Side-chain preferences of a nanobody against an ABM domain-containing protein

A lysine projecting from a surface loop is the most distinctive residue of the site examined here, on an ABM domain-containing protein from Bacteroidota. It offers a binder both a hydrocarbon stem to pack against and a charged tip to pair with. Every statement about binding below derives from a computed assessment of a modelled structure, and nothing is measured.

Target sequence: MFVRIVKMSFEPSKIDIFLKNFNNSKEKIRNTSGCRLLELYRDKNEPSIFFTYSYWESERDLENYRNSDLFKSVWAKTKVLFNDKPVAWSVDKVDSLP

Starting nanobody sequence: QVQLQESGGGLVQAGGSLRLSCTTSGFLFDNDFISWFRQAPGEEREFVGEIVVGNDFTRYADSVKGRFTISRDNAKNTFYLQMNSLKTEDTAVYYCARGGWRITDPDDTSEYSPWGQGTQVTVSS

Modelled complex:
Amino acid sequence: MFVRIVKMSFEPSKIDIFLKNFNNSKEKIRNTSGCRLLELYRDKNEPSIFFTYSYWESERDLENYRNSDLFKSVWAKTKVLFNDKPVAWSVDKVDSLP
Amino acid sequence: QVQLQESGGGLVQAGGSLRLSCTTSGFLFDNDFISWFRQAPGEEREFVGEIVVGNDFTRYADSVKGRFTISRDNAKNTFYLQMNSLKTEDTAVYYCARGGWRITDPDDTSEYSPWGQGTQVTVSS
Repeated sequence: MFVRIVKMSFEPSKIDIFLKNFNNSKEKIRNTSGCRLLELYRDKNEPSIFFTYSYWESERDLENYRNSDLFKSVWAKTKVLFNDKPVAWSVDKVDSLP
Repeated sequence: QVQLQESGGGLVQAGGSLRLSCTTSGFLFDNDFISWFRQAPGEEREFVGEIVVGNDFTRYADSVKGRFTISRDNAKNTFYLQMNSLKTEDTAVYYCARGGWRITDPDDTSEYSPWGQGTQVTVSS
């Protein structure tokens, strides 16, 4: 199991569109095979900056999602709202303290 | 180490089309991006457009938006610049360059590494 983090920066006037689109797709994404968590974060200081934080059972599960029609539709609607390049990381959990 | 090589330049009439290639060797991170620049004689290098390796996000300079398209072929480790509706002011040496995700100004050429050697595009009237 690993974590996928995606940083997104939106045109300020497009934030509400993004939030509506995310609300409409979030359950479909969360129910994708191998997805174990999906969270959306917003930077406290720069309100146009958002992060998705998701758990995936395997890199193959994430790759299958990213090749899916669901992802292609969601990404196409989302990337046109950005004001800067998106950045993503796939990371292992090195430590965790409950 | 990443290496970049441009190809596909040449002479083309105004209104024509040309496709440039940027062939890569070595490893590119998903957050890296490939940027195209051009340099006309006596001018500084000008940003043309970019593509993020891992997600195909693209952005273009206003001067080429709607005419130029960046794409990739992962099987060939190659990025393309499709140039349509070419104008005489598009005449330049075209370069591809690799940038890392921490670059904040696409026009800051000092942050890109490596660069290709360039390919000449000449648009005749």

In the starting model this lysine, target K85, is surrounded by nanobody F33 of CDR1 and E50, V52 and F57 of CDR2. Nanobody N31 and W101 lie along the target strand that follows, while G54 and N55 meet the helical target residues R66 and W75. Each mutant is compared with the parent sequence, meaning the best design up to that point.

The mutation F33Y adds a hydroxyl to the CDR1 ring that rests against target K85. It is predicted to diminish binding greatly. The model finds no reliable placement for the mutant, perhaps because the crowded space around the lysine cannot take a longer, more polar ring.

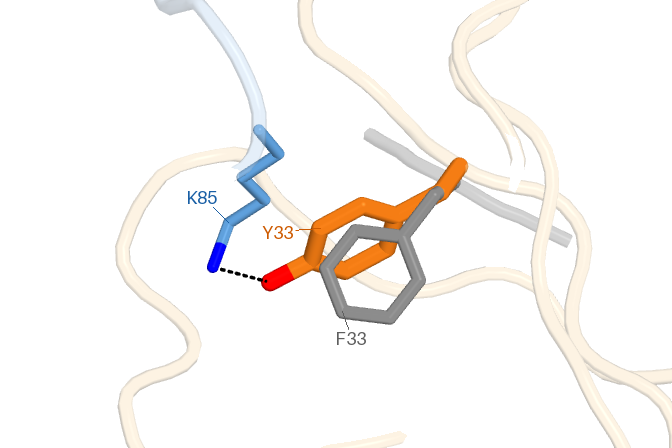
F33Y beside target K85, with the old side chain in gray, the new one in orange and target residues in blue. Only one of the repeated predictions is pictured each time, with dashes for its possible hydrogen bonds; only those that persist from model to model count as bonds in the text.

D30E lengthens a CDR1 aspartate that has no consistent contact with the target. The mutant ranks far better and becomes the parent sequence. E30 forms a salt bridge with target R4, suggesting that the extra methylene brings the same charge within reach of a partner.

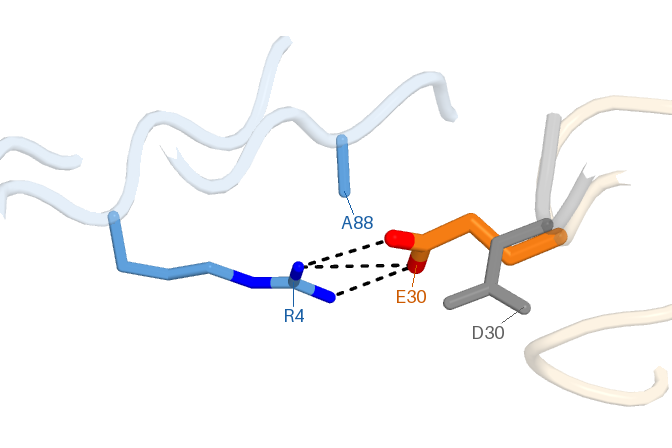
D30E with target R4 and A88.

In CDR2, E50Y replaces a glutamate that lies against target K85 and pairs with its charge. Predicted binding is sharply reduced, and no dependable complex emerges. Either the lost charge or the bulky ring beside the lysine could be responsible.

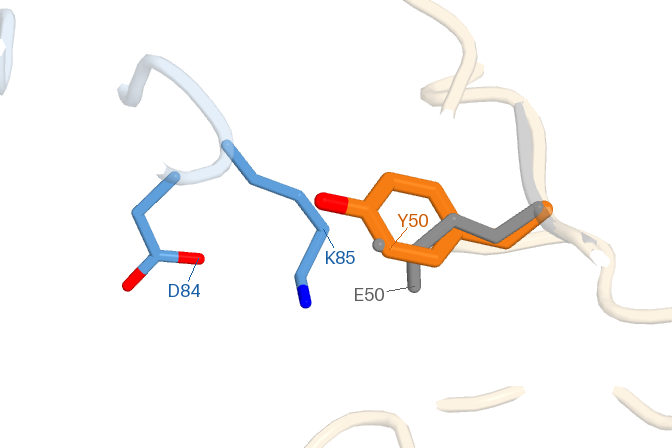
E50Y superposed on the parent pose, with target D84 and K85.

N31L alters a CDR1 asparagine that touches target V87 and A88 and hydrogen bonds to the backbone of the latter. The mutation is computed to be highly unfavorable. The nanobody has no well-defined position, plausibly because leucine, although similar in size, lacks the amide that satisfies the target backbone.

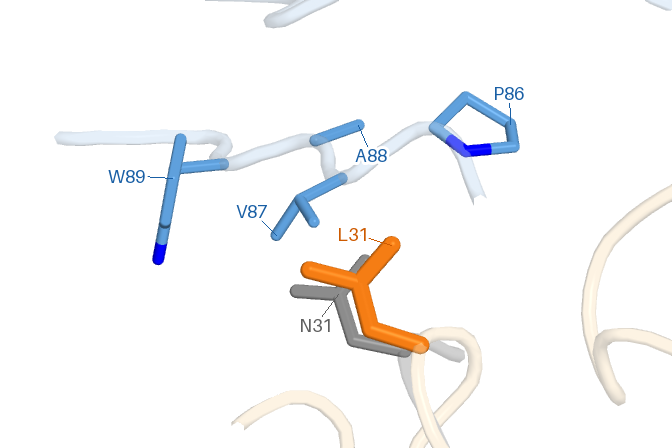
N31L superposed on the parent pose, with target P86, V87, A88 and W89.

F33E exchanges the ring against target K85 for an acid. Predicted binding is essentially unchanged, and F33 stays. E33 makes a salt bridge with the lysine and nanobody I103 gains a backbone hydrogen bond to it, but nanobody E50 loses its packing and salt bridge there, and R59 its hydrogen bond to target N83. The gains and losses appear to cancel.

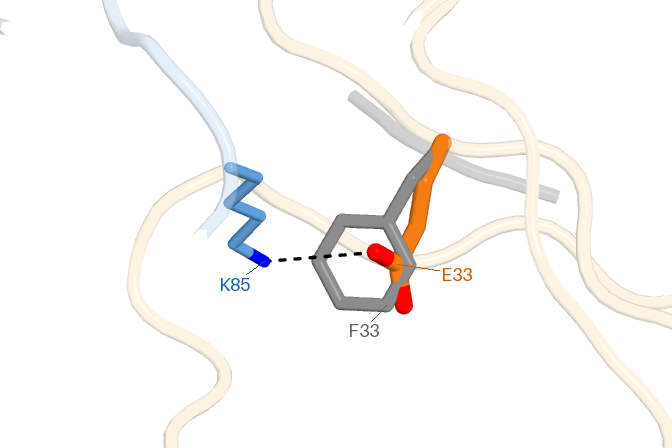
F33E with target K85.

N55F puts a ring in place of a CDR2 asparagine that leans on target W75 and makes a backbone hydrogen bond to it. This mutant ranks about the same and is not retained. F55 keeps those contacts and reaches target P86 and A88, while nanobody D56 gains a salt bridge and a backbone hydrogen bond with target K79. These may be offset as nanobody E50 stops packing against the lysine and R59 releases target N83.

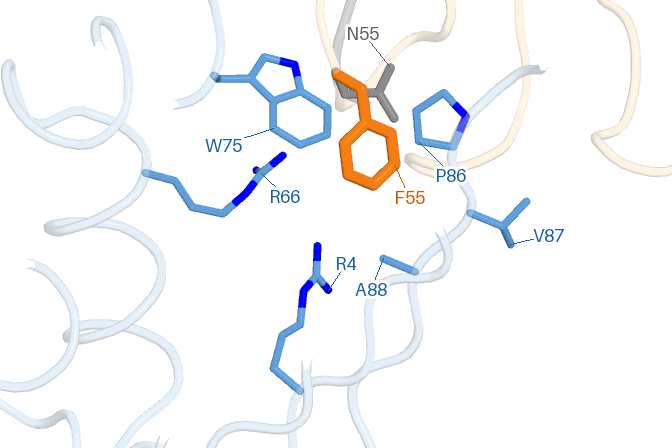
N55F among target R4, R66, W75, P86, V87 and A88.

F33Y, made now in the presence of E30, again extends the ring that touches target K85. By the model, the mutant is less likely to bind. This time Y33 does pack against the lysine, but nanobody R59 loses its bond to target N83. The E30 salt bridge may help preserve the complex despite an ill-fitting hydroxyl.

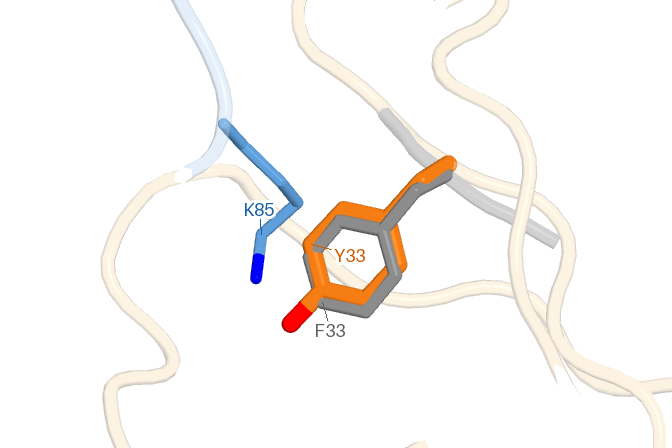
F33Y next to target K85.

F57Y adds a hydroxyl to the CDR2 phenylalanine nestled among target F82, D84, K85 and P86. It ranks far worse. The nanobody shifts, Y57 holds no lasting contact, and the bond from nanobody R59 to target N83 disappears. This loop probably fits the nonpolar ring too closely to admit a hydroxyl.

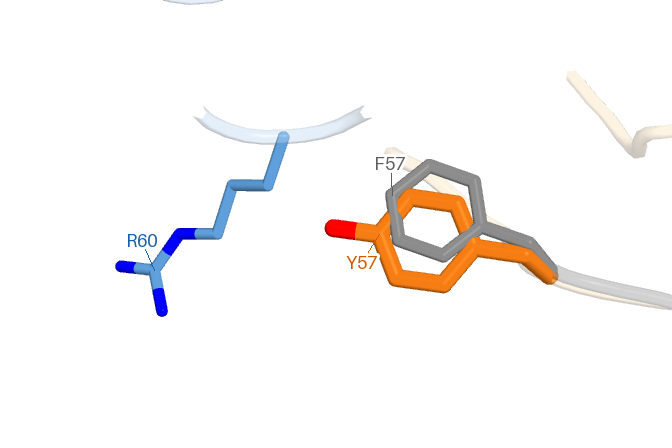
F57Y with target R60, the parent nanobody superposed on the mutant pose.

R59H replaces a CDR2 arginine that forms a salt bridge with target D84 and a hydrogen bond with the N83 backbone, while sitting near the like charge of K85. Predicted binding is much reduced, with no convincing docked arrangement. Histidine, shorter and mostly neutral, presumably gives up more in attraction than it relieves in repulsion.

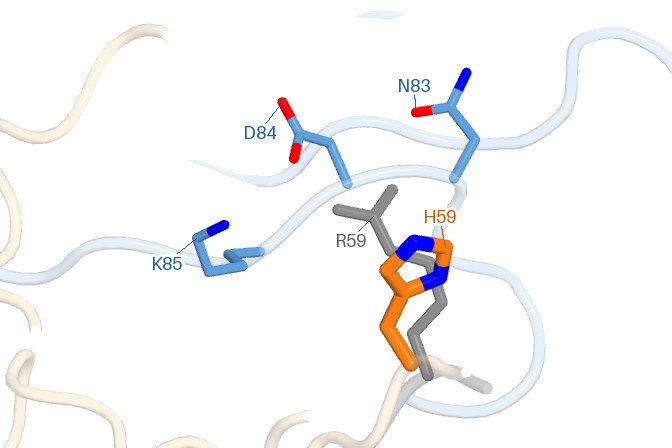
R59H with target N83, D84 and K85.

F33L substitutes a smaller aliphatic side chain for the ring on target K85. The mutation is predicted to boost binding and joins D30E in the parent sequence. L33 still contacts the lysine, and W101 and I103 of CDR3 gain backbone hydrogen bonds to it, although nanobody E50 and V52 lose their contacts there. As F33E also brings in the I103 bond, removing the ring may let the lysine reach the CDR3 backbone, with leucine preserving nonpolar packing as well. The E50 salt bridge thus seems dispensable in this setting.

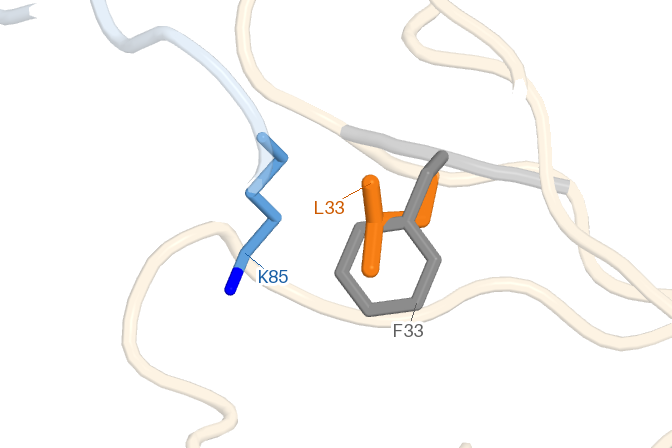
F33L with target K85.

R59N places a short, neutral amide where arginine engages target N83 and D84. It is computed to be strongly unfavorable. The nanobody moves, N59 finds no stable partner, and nanobody W101 loses its bond to target K85. Polarity alone apparently cannot replace the reach and charge of arginine.

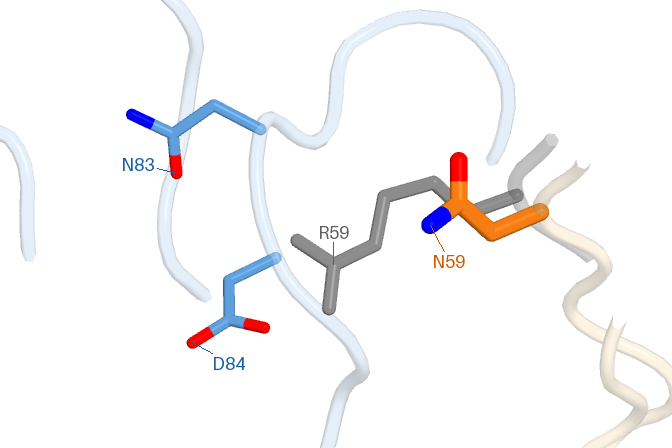
R59N with target N83 and D84.

D56E lengthens a CDR2 aspartate that only grazes target K79. The mutant ranks worse. E56 remains in marginal contact, and the bond between nanobody W101 and target K85 is lost, an indirect effect that the local contacts do not explain.

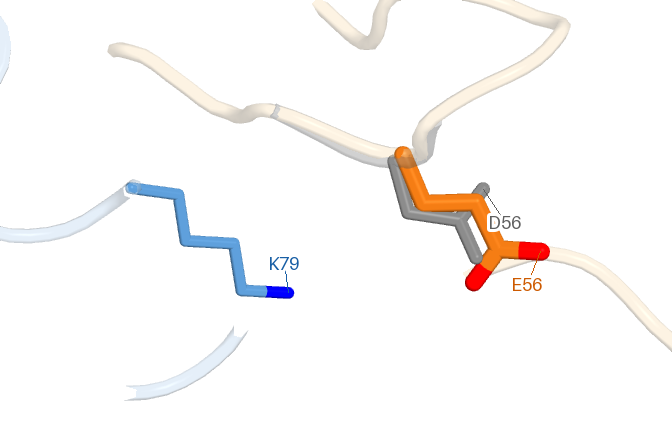
D56E with target K79.

In CDR3, I103D introduces an acid at a residue whose backbone hydrogen bonds to target K85. It is predicted to diminish binding. D103 scarcely meets the lysine, and nanobody W101 loses its bond too. Isoleucine may support a loop shape that matters more than an opposite charge nearby.

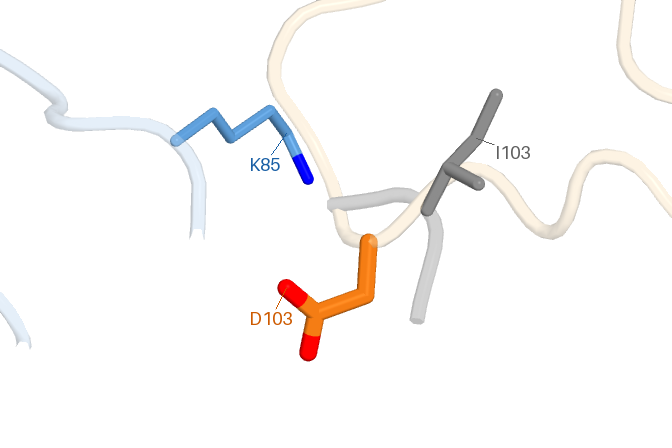
I103D with target K85.

G54A adds a methyl group to the CDR2 glycine that makes a backbone hydrogen bond to target R66. The model rates this mutant far less likely to bind and cannot place it with confidence. The position may have no room for a side chain, or may need backbone angles that only glycine adopts easily.

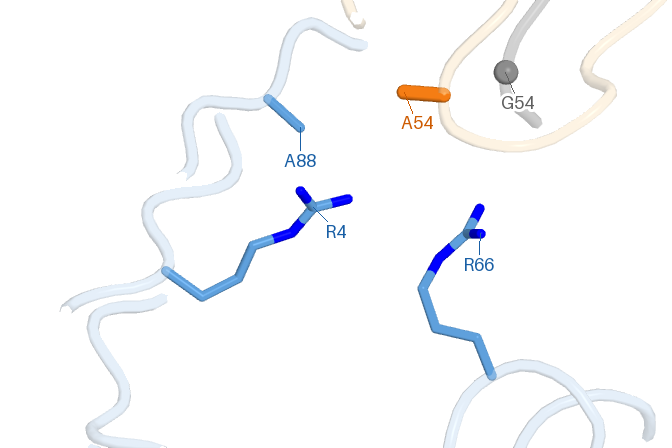
G54A with target R4, R66 and A88.

R59P puts proline in place of the arginine that holds target N83 and D84. Predicted binding is severely reduced, and the model settles on no clear complex. Proline may distort the nanobody backbone, but the loss it shares with histidine and asparagine, that of a long cationic side chain, is the simpler explanation.

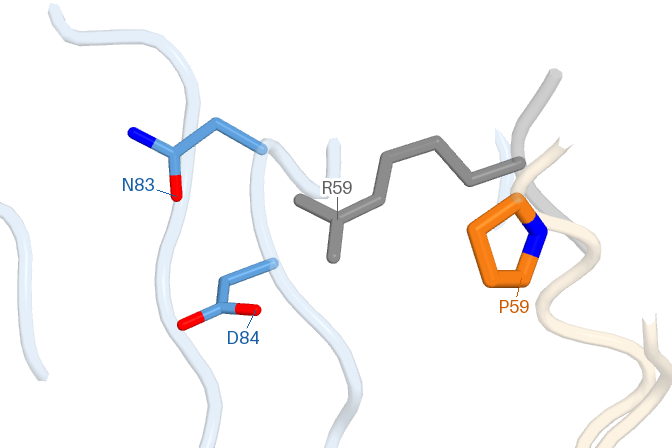
R59P with target N83 and D84.

D56Q both lengthens and neutralizes the aspartate at the fringe of target K79. It ranks far worse, without a trustworthy binding geometry. Since the similarly sized glutamate costs less, negative charge probably matters here even when direct contact is slight.

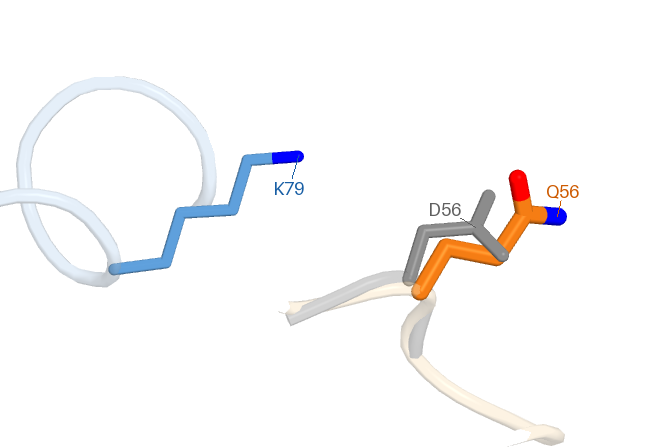
D56Q superposed on the parent pose, with target K79.

N55F, now in a parent sequence containing L33, again replaces the asparagine on target W75. Predicted binding is improved, and the mutation is carried forward. As before, F55 keeps its backbone bond and covers target W75, P86 and A88, while nanobody D56 gains its salt bridge and backbone bond with target K79. Nanobody V52 also returns to target K85. The gains may count this time because no other contacts are surrendered.

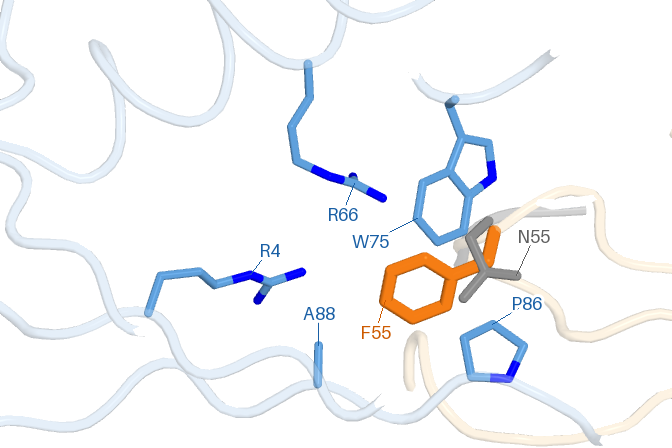
N55F among target R4, R66, W75, P86 and A88.

S110R installs a large cationic side chain at a CDR3 serine with no persistent target contact. Predicted binding is about unchanged, so the serine is kept. R110 likewise finds no partner, as expected for a position outside the interface.

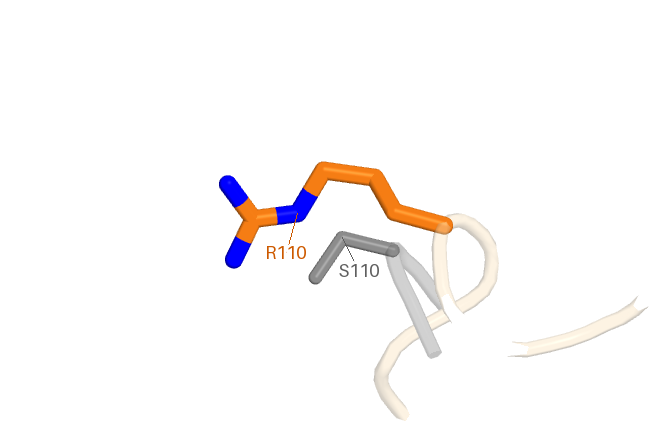
S110R, with no target residue near enough to be drawn.

The best design overall is D30E/F33L/N55F, which ranks far better than the starting nanobody and has a confidently predicted interface.

Final nanobody sequence: QVQLQESGGGLVQAGGSLRLSCTTSGFLFENDLISWFRQAPGEEREFVGEIVVGFDFTRYADSVKGRFTISRDNAKNTFYLQMNSLKTEDTAVYYCARGGWRITDPDDTSEYSPWGQGTQVTVSS

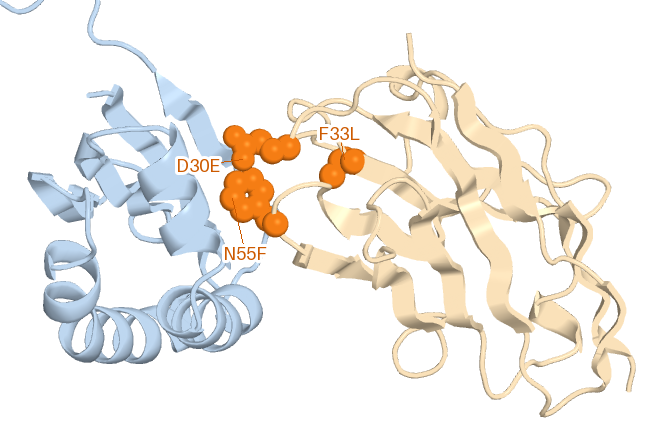
The whole final complex, with the target in pale blue, the nanobody in pale orange and the side chains that differ from the start as orange spheres.

The predictions favor a binder that encloses target K85 with nonpolar side chains, here L33, V52 and F57, and offers it the CDR3 backbone at I103. Around this center they favor charges of suitable length: glutamate at 30 for target R4, aspartate at 56 for target K79 and arginine at 59 for target D84. Nanobody N31 supplies an amide to the backbone of target A88, G54 allows a close approach to target R66, and W101, which is not varied, covers target V87 and W89. Phenylalanine at 55 is favored against target W75, P86 and A88 when leucine occupies position 33.

The same predictions argue against tyrosine at nanobody positions 33, 50 and 57, leucine at 31, even a methyl group at 54, a longer or neutral residue at 56, a shorter uncharged one at 59, and aspartate at 103. They also suggest judging each new contact together with those it displaces, since a mutation that is neutral in one sequence can be favorable in another.